# Side-chain substitutions in a minibinder against a LysM domain-containing protein

The starting design is a 66-residue minibinder that lays two helices across strands and loops of its target, a LysM domain-containing protein from an Anaerolineaceae bacterium.

Target sequence: MLAGESLSSIAALYAINFNVLAEVNGKLPPDYAISIGEVLRIPLDAPAPTAGPTPTATALPPYNAPRLLVPADGAAVSQIDQTVALQWASVGLLRANEVYLITVEDVTANSAKRLEATTLTTRYIVTVEMKPFEAVPHVFKWKVVTARQTGVAGDGRTLYEPAGATSAERTFTWTGIGIVPTLTPAP

Starting binder: SPLRRRLRRQQERLMREAARMALAIYRKIEKEKKKKGMSKKTTQRARRRMRRLMRRVVKESIRVLQ

The two are predicted to dock like this:
């Protein structure tokens, strides 16, 4: 094992099935940890699942940028709304290892408050966890791109790369309820 | 009561205006970021300023209702 290599890169290098490579070497999710200088068994009789031609010869056509539909750019979401529905137009049929990847960020929050999610449908519900607490408008930005699974991260998270053009970025504002002032006499 | 409905409509107007201002400030920051390549520090300071301004606007609208 050389520096800068991962189990995924080794499977790609030898054109072998990643899951078989992990199994024969006793590597487990989420991290599939390998060490520099570790000797790995390479199961040359376990070819990678059939992919088409090499990536340099033929690439699948990229999907168009998803057209964002709801909310309208700059829409003001009400203080009483506990969720925000995001909707976009389909780019067509996705392949089995492809999804929509949605990114939502509260750019007004003090600390980074960012959400990444995937879906096979053309809609996503931003839940109350992203709702601002304070009764001050927060600006949110969001975008959608088709994504193709490329592997699994060391923590077990699925890794994606873009499968097409990214949508235009849209914004909406969302205001929380805040603290309702209540005047109670002190004893 | 007619007065309470008037104050509610006024607060709704102020909240919509605050939302438009927040959006305008965000877009201005993004435009300058593209032109000048603003650092992460400068962007964070602008976001904090935007937040403080929005809190002031909201605070004043609550006071009008009380």
């Amino acid at each position: 094992m050389l520096a800068g290599e991962s189990l995924s890169s080794i499977a790609a290098l030898y054109a072998i099935n990643f899951n078989v490579l992990a199994e024969v070497n006793g590597k487990l999710p989420p991290d599939y940890a390998i060490s520099i200088g570790e000797v790995l068994r390479i199961p040359l009789d376990a070819p990678a699942p059939t992919a088409g031609p090499t990536p340099t010869a033929t690439a699948l056509p990229p999907y168009n940028a998803p057209r964002l539909l709801v909310p309208a750019d700059g829409a003001a979401v009400s203080q009483i709304d506990q969720t925000v529905a995001l909707q976009w137009a389909s780019v067509g049929l996705l392949r089995a290892n492809e999804v929509y990847l949605i990114t939502v960020e509260d750019v007004t929050a003090n600390s980074a408050k960012r959400l990444e999610a995937t879906t096979l449908t053309t809609r996503y519900i931003v839940t109350v966890e992203m709702k601002p607490f304070e009764a001050v408008p927060h600006v949110f930005k969001w975008k959608v791109v088709t994504a193709r699974q490329t592997g699994v991260a060391g923590d077990g998270r699925t890794l994606y790369e873009p499968a097409g053009a990214t949508s235009a970025e849209r914004t909406f504002t969302w205001t929380g309820i805040g603290i309702v002032p209540t005047l109670t006499p002190a004893p | 009561s007619p007065l309470r409905r008037r104050l509610r409509r006024q607060q709704e107007r102020l909240m919509r205006e605050a939302a438009r201002m927040a959006l305008a400030i965000y877009r201005k920051i993004e435009k300058e970021k593209k032109k000048k390549g603003m650092s992460k520090k400068t962007t964070q300071r602008a976001r904090r300023r935007m937040r403080r301004l929005m809190r002031r606007v909201v605070k004043e609208s609550i006071r009008v209702l009380q």

On the binder's first helix, Ala18 and Ala19 rest against target Pro137, Leu23 meets Gly74 and Thr171, Tyr26 lies across Val107, Val139 and Thr171, and Arg27 pairs with Asp73. The second helix runs past the target's loops around Thr108 and Val136.

All structures and outcomes here are computed, with each substitution's effect deduced from a predicted complex and never measured. Each trial alters the parent, meaning the best binder so far.

## Ala22→Pro

What does proline do in the first helix? It is predicted to be strongly deleterious. Ala22 only grazes target Pro137 and Val139, yet the variant has no reliable placement on the target. Proline lacks a backbone amide hydrogen and probably disrupts the helix. The parent stays.

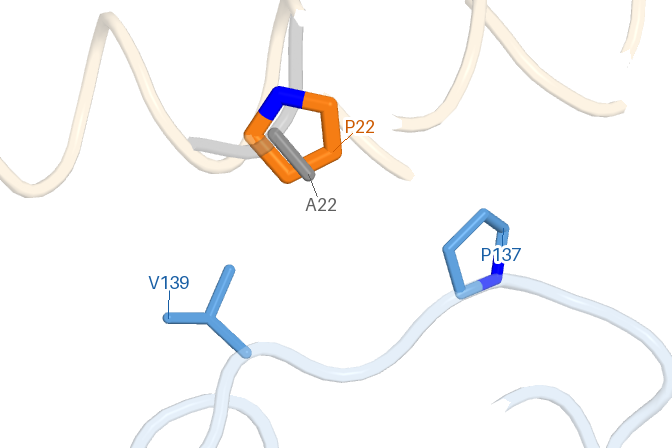
Ala22→Pro beside target Pro137 and Val139, with the old side chain gray, the new one orange and target residues blue. In every panel, a dashed line is a polar contact in that particular model; the discussion ignores those that don't recur across predictions.

## Ala22→Met

How does methionine fare at the same position? Predicted binding is essentially unchanged, and the substitution is dropped. Despite its length, Met22 brushes target Pro137 and Val139 as lightly as alanine does, suggesting room here but little to gain by filling it.

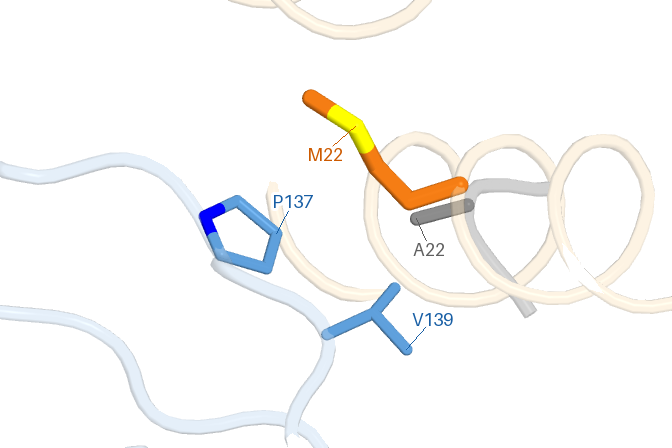
Ala22→Met beside target Pro137 and Val139.

## Ala22→Gly and Arg55→Met

What if one side chain disappears and another loses its charge? The pair is predicted to be neutral and is not kept. Gly22 still skims target Val139. On the second helix, Met55 retains arginine's contact with target Val136 but gives up the salt bridge to Glu134, hinting that this bridge is dispensable.

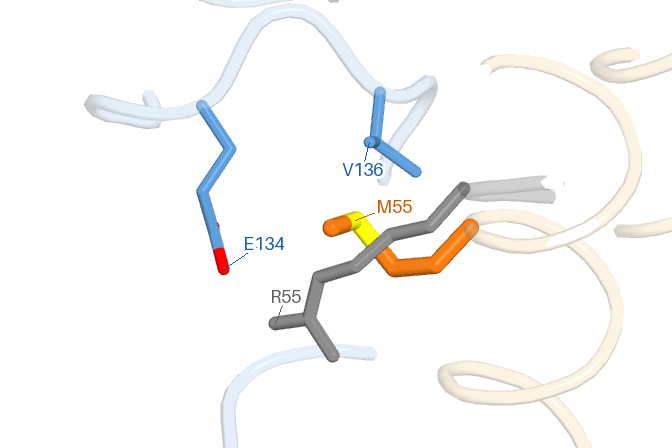
Arg55→Met with target Glu134 and Val136.

## Leu23→Phe and Arg51→Lys

What follows from a ring on the first helix and a lysine on the second? Predicted binding is sharply reduced, so the parent stands. Leu23 sits against target Gly74 and Thr171, while Arg51 contacts Thr108 and hydrogen-bonds to Asn110. The variant cannot be placed with confidence. Phenylalanine may be too bulky, or lysine a poor stand-in, but the effects cannot be separated.

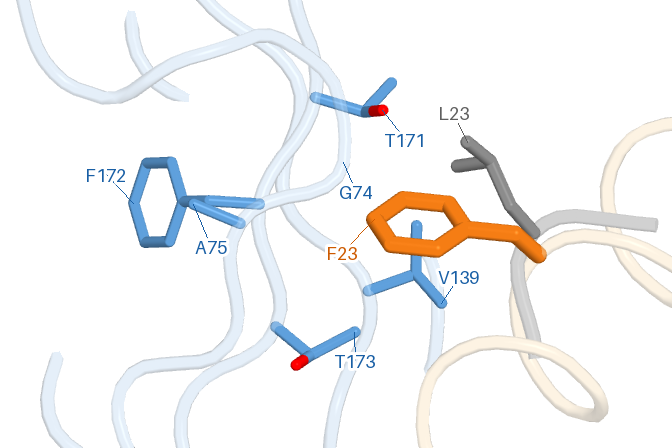
Leu23→Phe among target Gly74, Val139, Thr171 and Thr173.

## Arg47→Tyr

What happens when this second-helix arginine becomes aromatic? The substitution is expected to help greatly, and the variant becomes the parent.

Arg47 forms a salt bridge with target Glu105 and a hydrogen bond to the backbone of Val107, but also lies near the positive Lys141. Tyr47 simply rests on Val107. A ring may suit that hydrophobic side chain better, and removing the repulsion may contribute. The gain comes despite losing both polar bonds, along with binder Leu23's contact with Thr171 and most of Met54's with Val136.

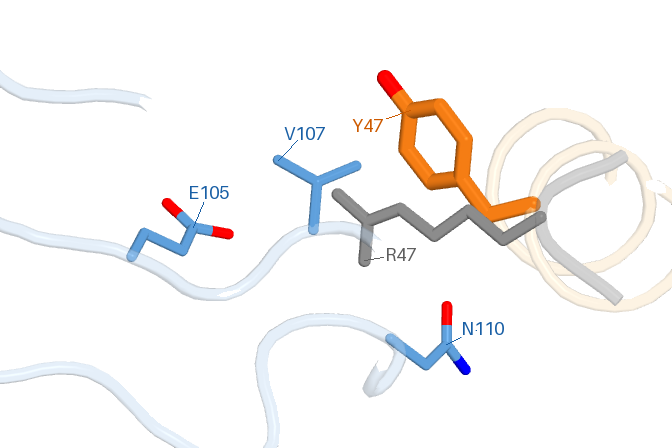
Arg47→Tyr with target Glu105, Val107 and Asn110.

## Met54→Tyr and Gln66→Phe

What about rings in the second helix and at the binder's tip? They are predicted to be strongly deleterious and are discarded. Tyr54 presses on target Val136, which Met54 only grazes in the parent, and Phe66 brushes Pro181 where glutamine brushes Thr182. These contacts do not explain the decline.

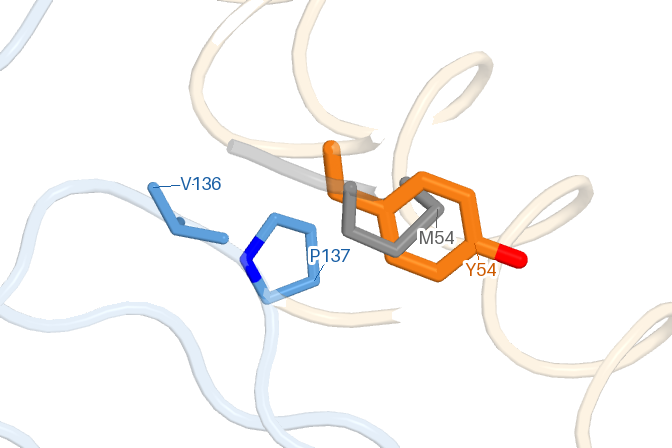
Met54→Tyr beside target Val136 and Pro137.

## Tyr26→Lys and Arg27→Ser

How does the first helix respond to two neighboring substitutions? Predicted binding falls steeply, and neither is kept. The pair removes both the ring covering target Val107, Val139 and Thr171 and the salt bridge to Asp73, and no dependable binding arrangement emerges. Either loss could be responsible.

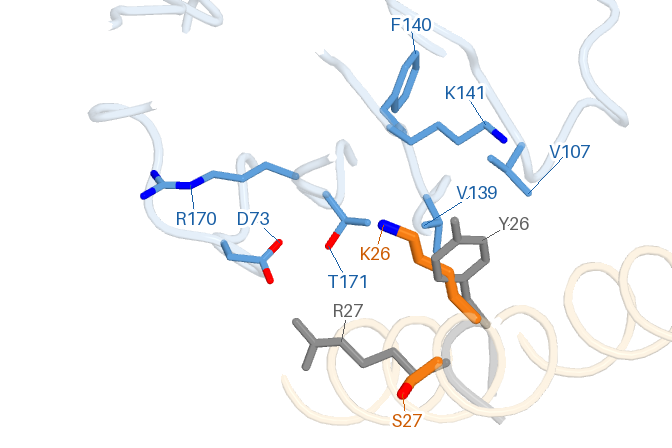
Tyr26→Lys and Arg27→Ser, laid onto the parent's pose, near target Asp73, Val107, Val139 and Lys141.

## Tyr26→Gln and Leu65→Glu

What do glutamine here and glutamate late in the second helix bring? They are expected to hurt badly, leaving the parent in place. The variant's position on the target is uncertain. Leu65 has only a glancing contact with target Ile179, so suspicion falls on the polar glutamine, which would cover the valines poorly.

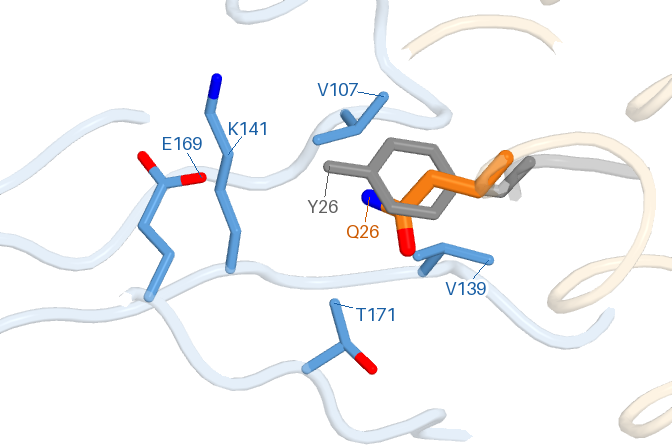
Tyr26→Gln, laid onto the parent's pose, near target Val107, Val139 and Thr171.

## Tyr26→Met and Gln44→Thr

And methionine at 26, with threonine on the second helix? This pair is also predicted to be strongly deleterious and is set aside. No trustworthy complex results. Methionine is hydrophobic but lacks tyrosine's flat face, so shape may matter, although replacing Gln44, which touches target Asn110, could share the blame.

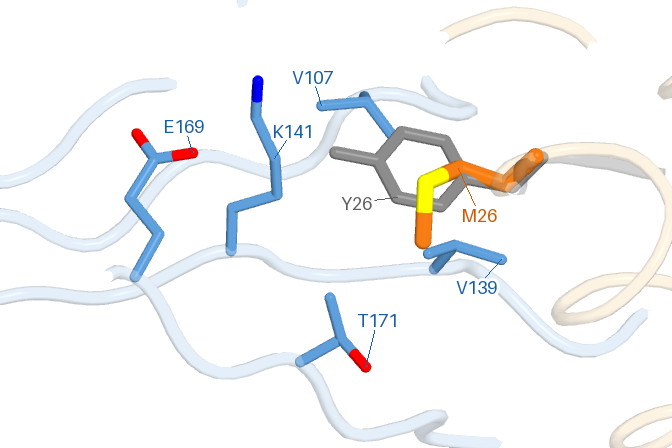
Tyr26→Met near target Val107, Val139 and Thr171.

## Arg27→Lys and Tyr47→Leu

What comes of keeping the charge at one position and hydrophobicity at the other? Predicted binding is greatly reduced, and the parent remains. Lys27 scarcely reaches target Asp73, losing the salt bridge, and Leu47 makes only faint contact with Val107. Both replacements are shorter, so reach may matter at either site.

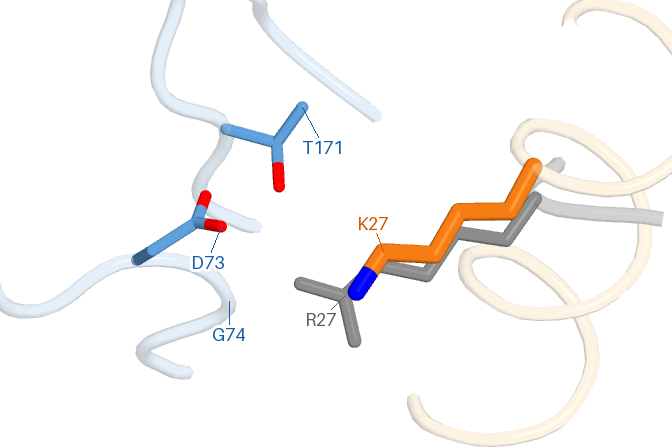
Arg27→Lys with target Asp73, Gly74 and Thr171.

## Leu23→Ile and Arg51→His

How do isoleucine and histidine fare at these positions? Together they are predicted to be beneficial, and both pass into a new parent.

Leu23 now rests only on target Gly74, whereas Ile23, branching nearer the backbone, also meets Val139 and Thr173. Arg51 touches target Thr108 and, in this parent, forms a salt bridge with Glu134. His51 lies against both, hydrogen-bonding to Glu134 and the Thr108 backbone. Binder Tyr26 also picks up a hydrogen bond to Glu169, and Met50 a contact with Val139. A closer fit is plausible, but neither substitution can take sole credit.

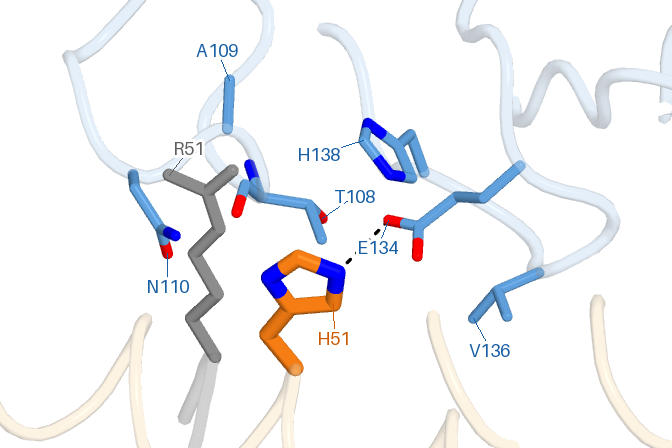
Arg51→His among target Thr108, Asn110, Glu134 and Val136.

## Arg48→Phe and Lys59→Pro

What do phenylalanine and proline do to the second helix? The pair is expected to hurt and is not adopted. Position 48 loses a light touch on target Asn110, and position 59 its contact with Val180. The binder shifts, and His51 no longer nestles against Glu134. Proline may distort the helix, though its effect is not isolated.

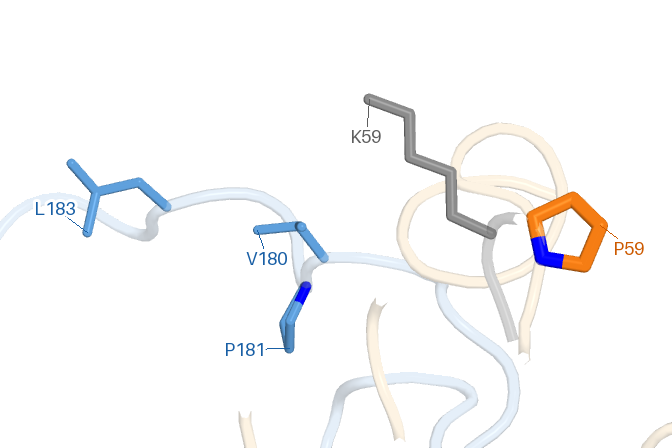
Lys59→Pro near target Val180, Pro181 and Leu183.

## Gln10→Leu

Does a leucine early in the first helix matter? It is predicted to be neutral and is left out. Neither side chain makes lasting contact with the target, so the added hydrophobic surface has no apparent partner.

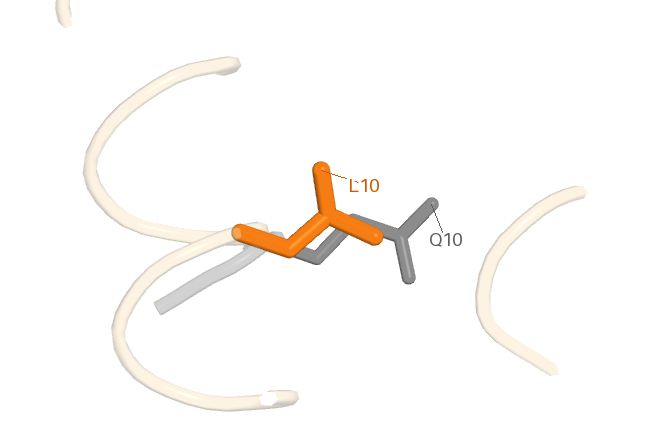
Gln10→Leu, with no target residue close enough to draw.

## Glu12→Arg

What about reversing a nearby charge? Predicted binding is about the same, and the parent stays. Neither glutamate nor arginine consistently touches the target, which probably explains the indifference.

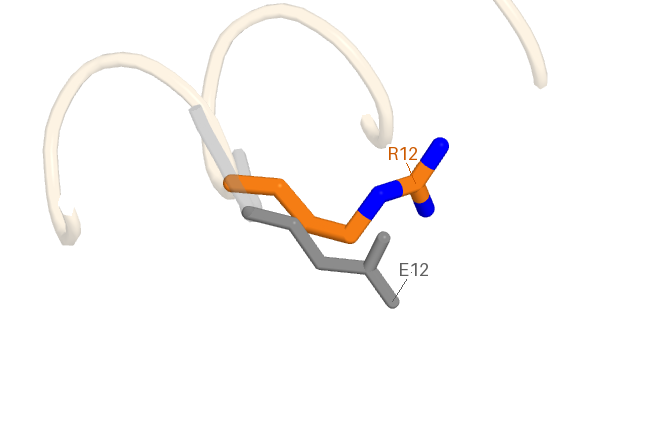
Glu12→Arg, with no target residue close enough to draw.

## Ala18→Ile and Lys41→Ala

What if one side chain grows while another shrinks? The expected effect is negligible, and neither is retained. Ile18 rests on target Pro137 just as alanine does, finding no new partner. Position 41, on the second helix, stays clear of the interface.

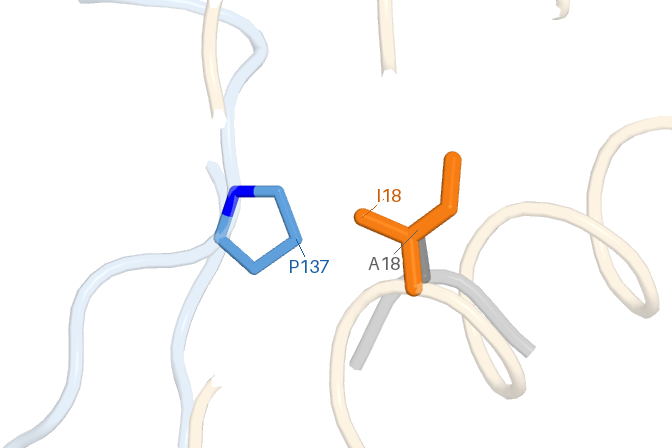
Ala18→Ile beside target Pro137.

## Met38→Leu and Arg55→Lys

How does leucine in the connecting loop combine with lysine at 55? Predicted binding is effectively unchanged, so the parent stands. Position 38 has no regular target partner. Lys55 keeps the contact with target Val136 but loses the Glu134 salt bridge, at no evident cost.

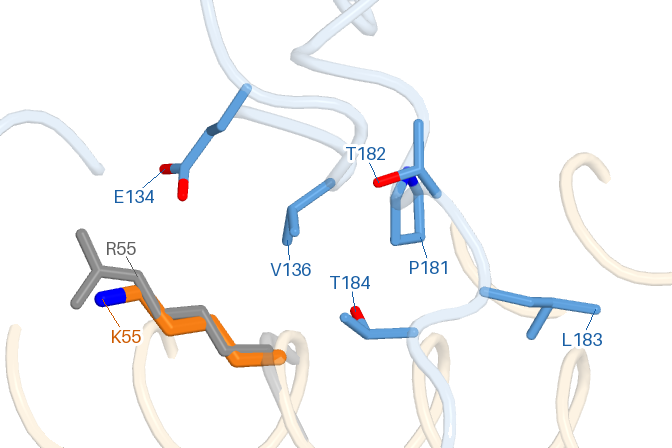
Arg55→Lys with target Glu134 and Val136.

## Gln11→Glu and Arg55→Lys

And that lysine with a glutamate on the first helix? The pair is predicted to be neutral and is not carried forward. Position 11 lies outside the interface, and Lys55 again touches target Val136 without bridging to Glu134. Methionine, lysine and arginine all offer a hydrocarbon stretch, which may be enough here.

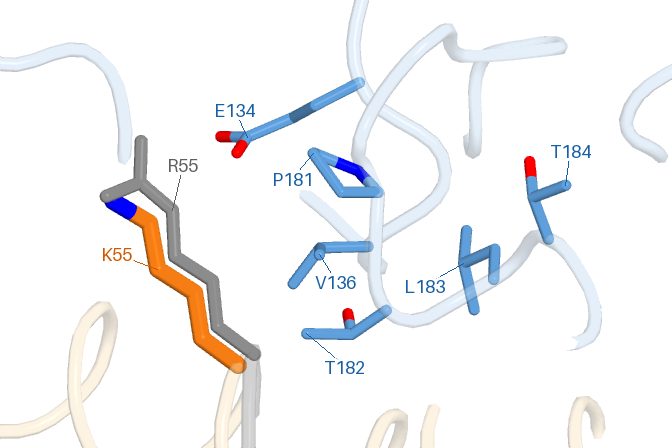
Arg55→Lys near target Glu134, Val136 and Pro181.

## Tyr26→Asn and Tyr47→Phe

What happens when both tyrosines change? Predicted binding drops sharply, and the parent is kept. The variant finds no convincing placement. Phe47 preserves a ring for target Val107, whereas Asn26 is too small and polar to cover Val107, Val139 and Thr171. Position 26 is the likelier cause, though a role for Tyr47's hydroxyl cannot be excluded.

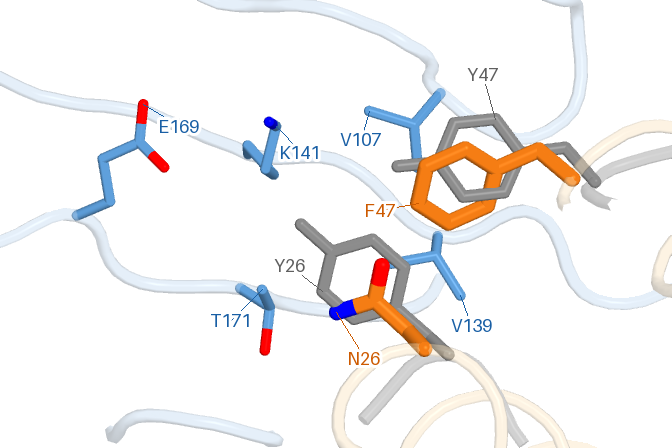
Tyr26→Asn and Tyr47→Phe near target Val107, Val139 and Thr171.

## What this target asks of a binder

The best design overall carries Leu23→Ile, Arg47→Tyr and Arg51→His. Its interface is modelled with confidence, and its predicted binding is much improved over the start.

Final binder: SPLRRRLRRQQERLMREAARMAIAIYRKIEKEKKKKGMSKKTTQRAYRRMHRLMRRVVKESIRVLQ

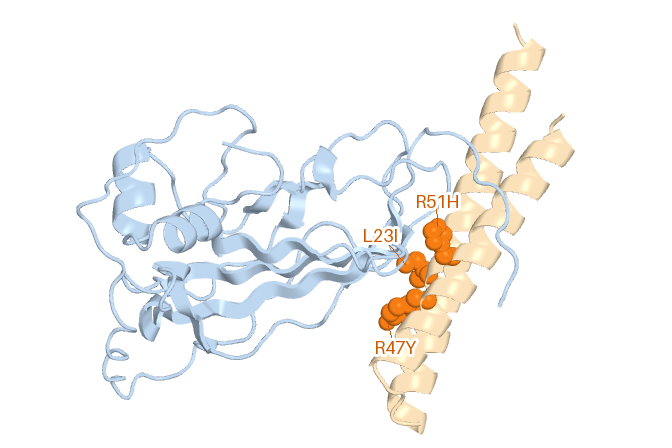
The final complex, with the target pale blue, the binder pale orange and side chains that differ from the start as orange spheres.

The predictions favor covering target Val107 and Val139 with well-shaped hydrophobic side chains. Tyrosine at binder position 47 gives the clearest gain, replacing a positive charge near target Lys141. Tyr26 appears central, since every variant without it fares far worse, although each carries a second substitution. Ile23 and His51 are favored as a pair, a branched hydrophobe against target Gly74, Val139 and Thr173 and a compact hydrogen-bonding ring between Thr108 and Glu134. Arg27 seems worth keeping opposite target Asp73.

Alanine suffices at binder position 18, position 55 tolerates long side chains without a salt bridge, and the substitutions tried at 10, 11, 12, 38 and 41 make little difference. The predictions argue against proline within the helices and, less certainly, against bulky rings at 23 or 54 and non-aromatic side chains at 26 or 47.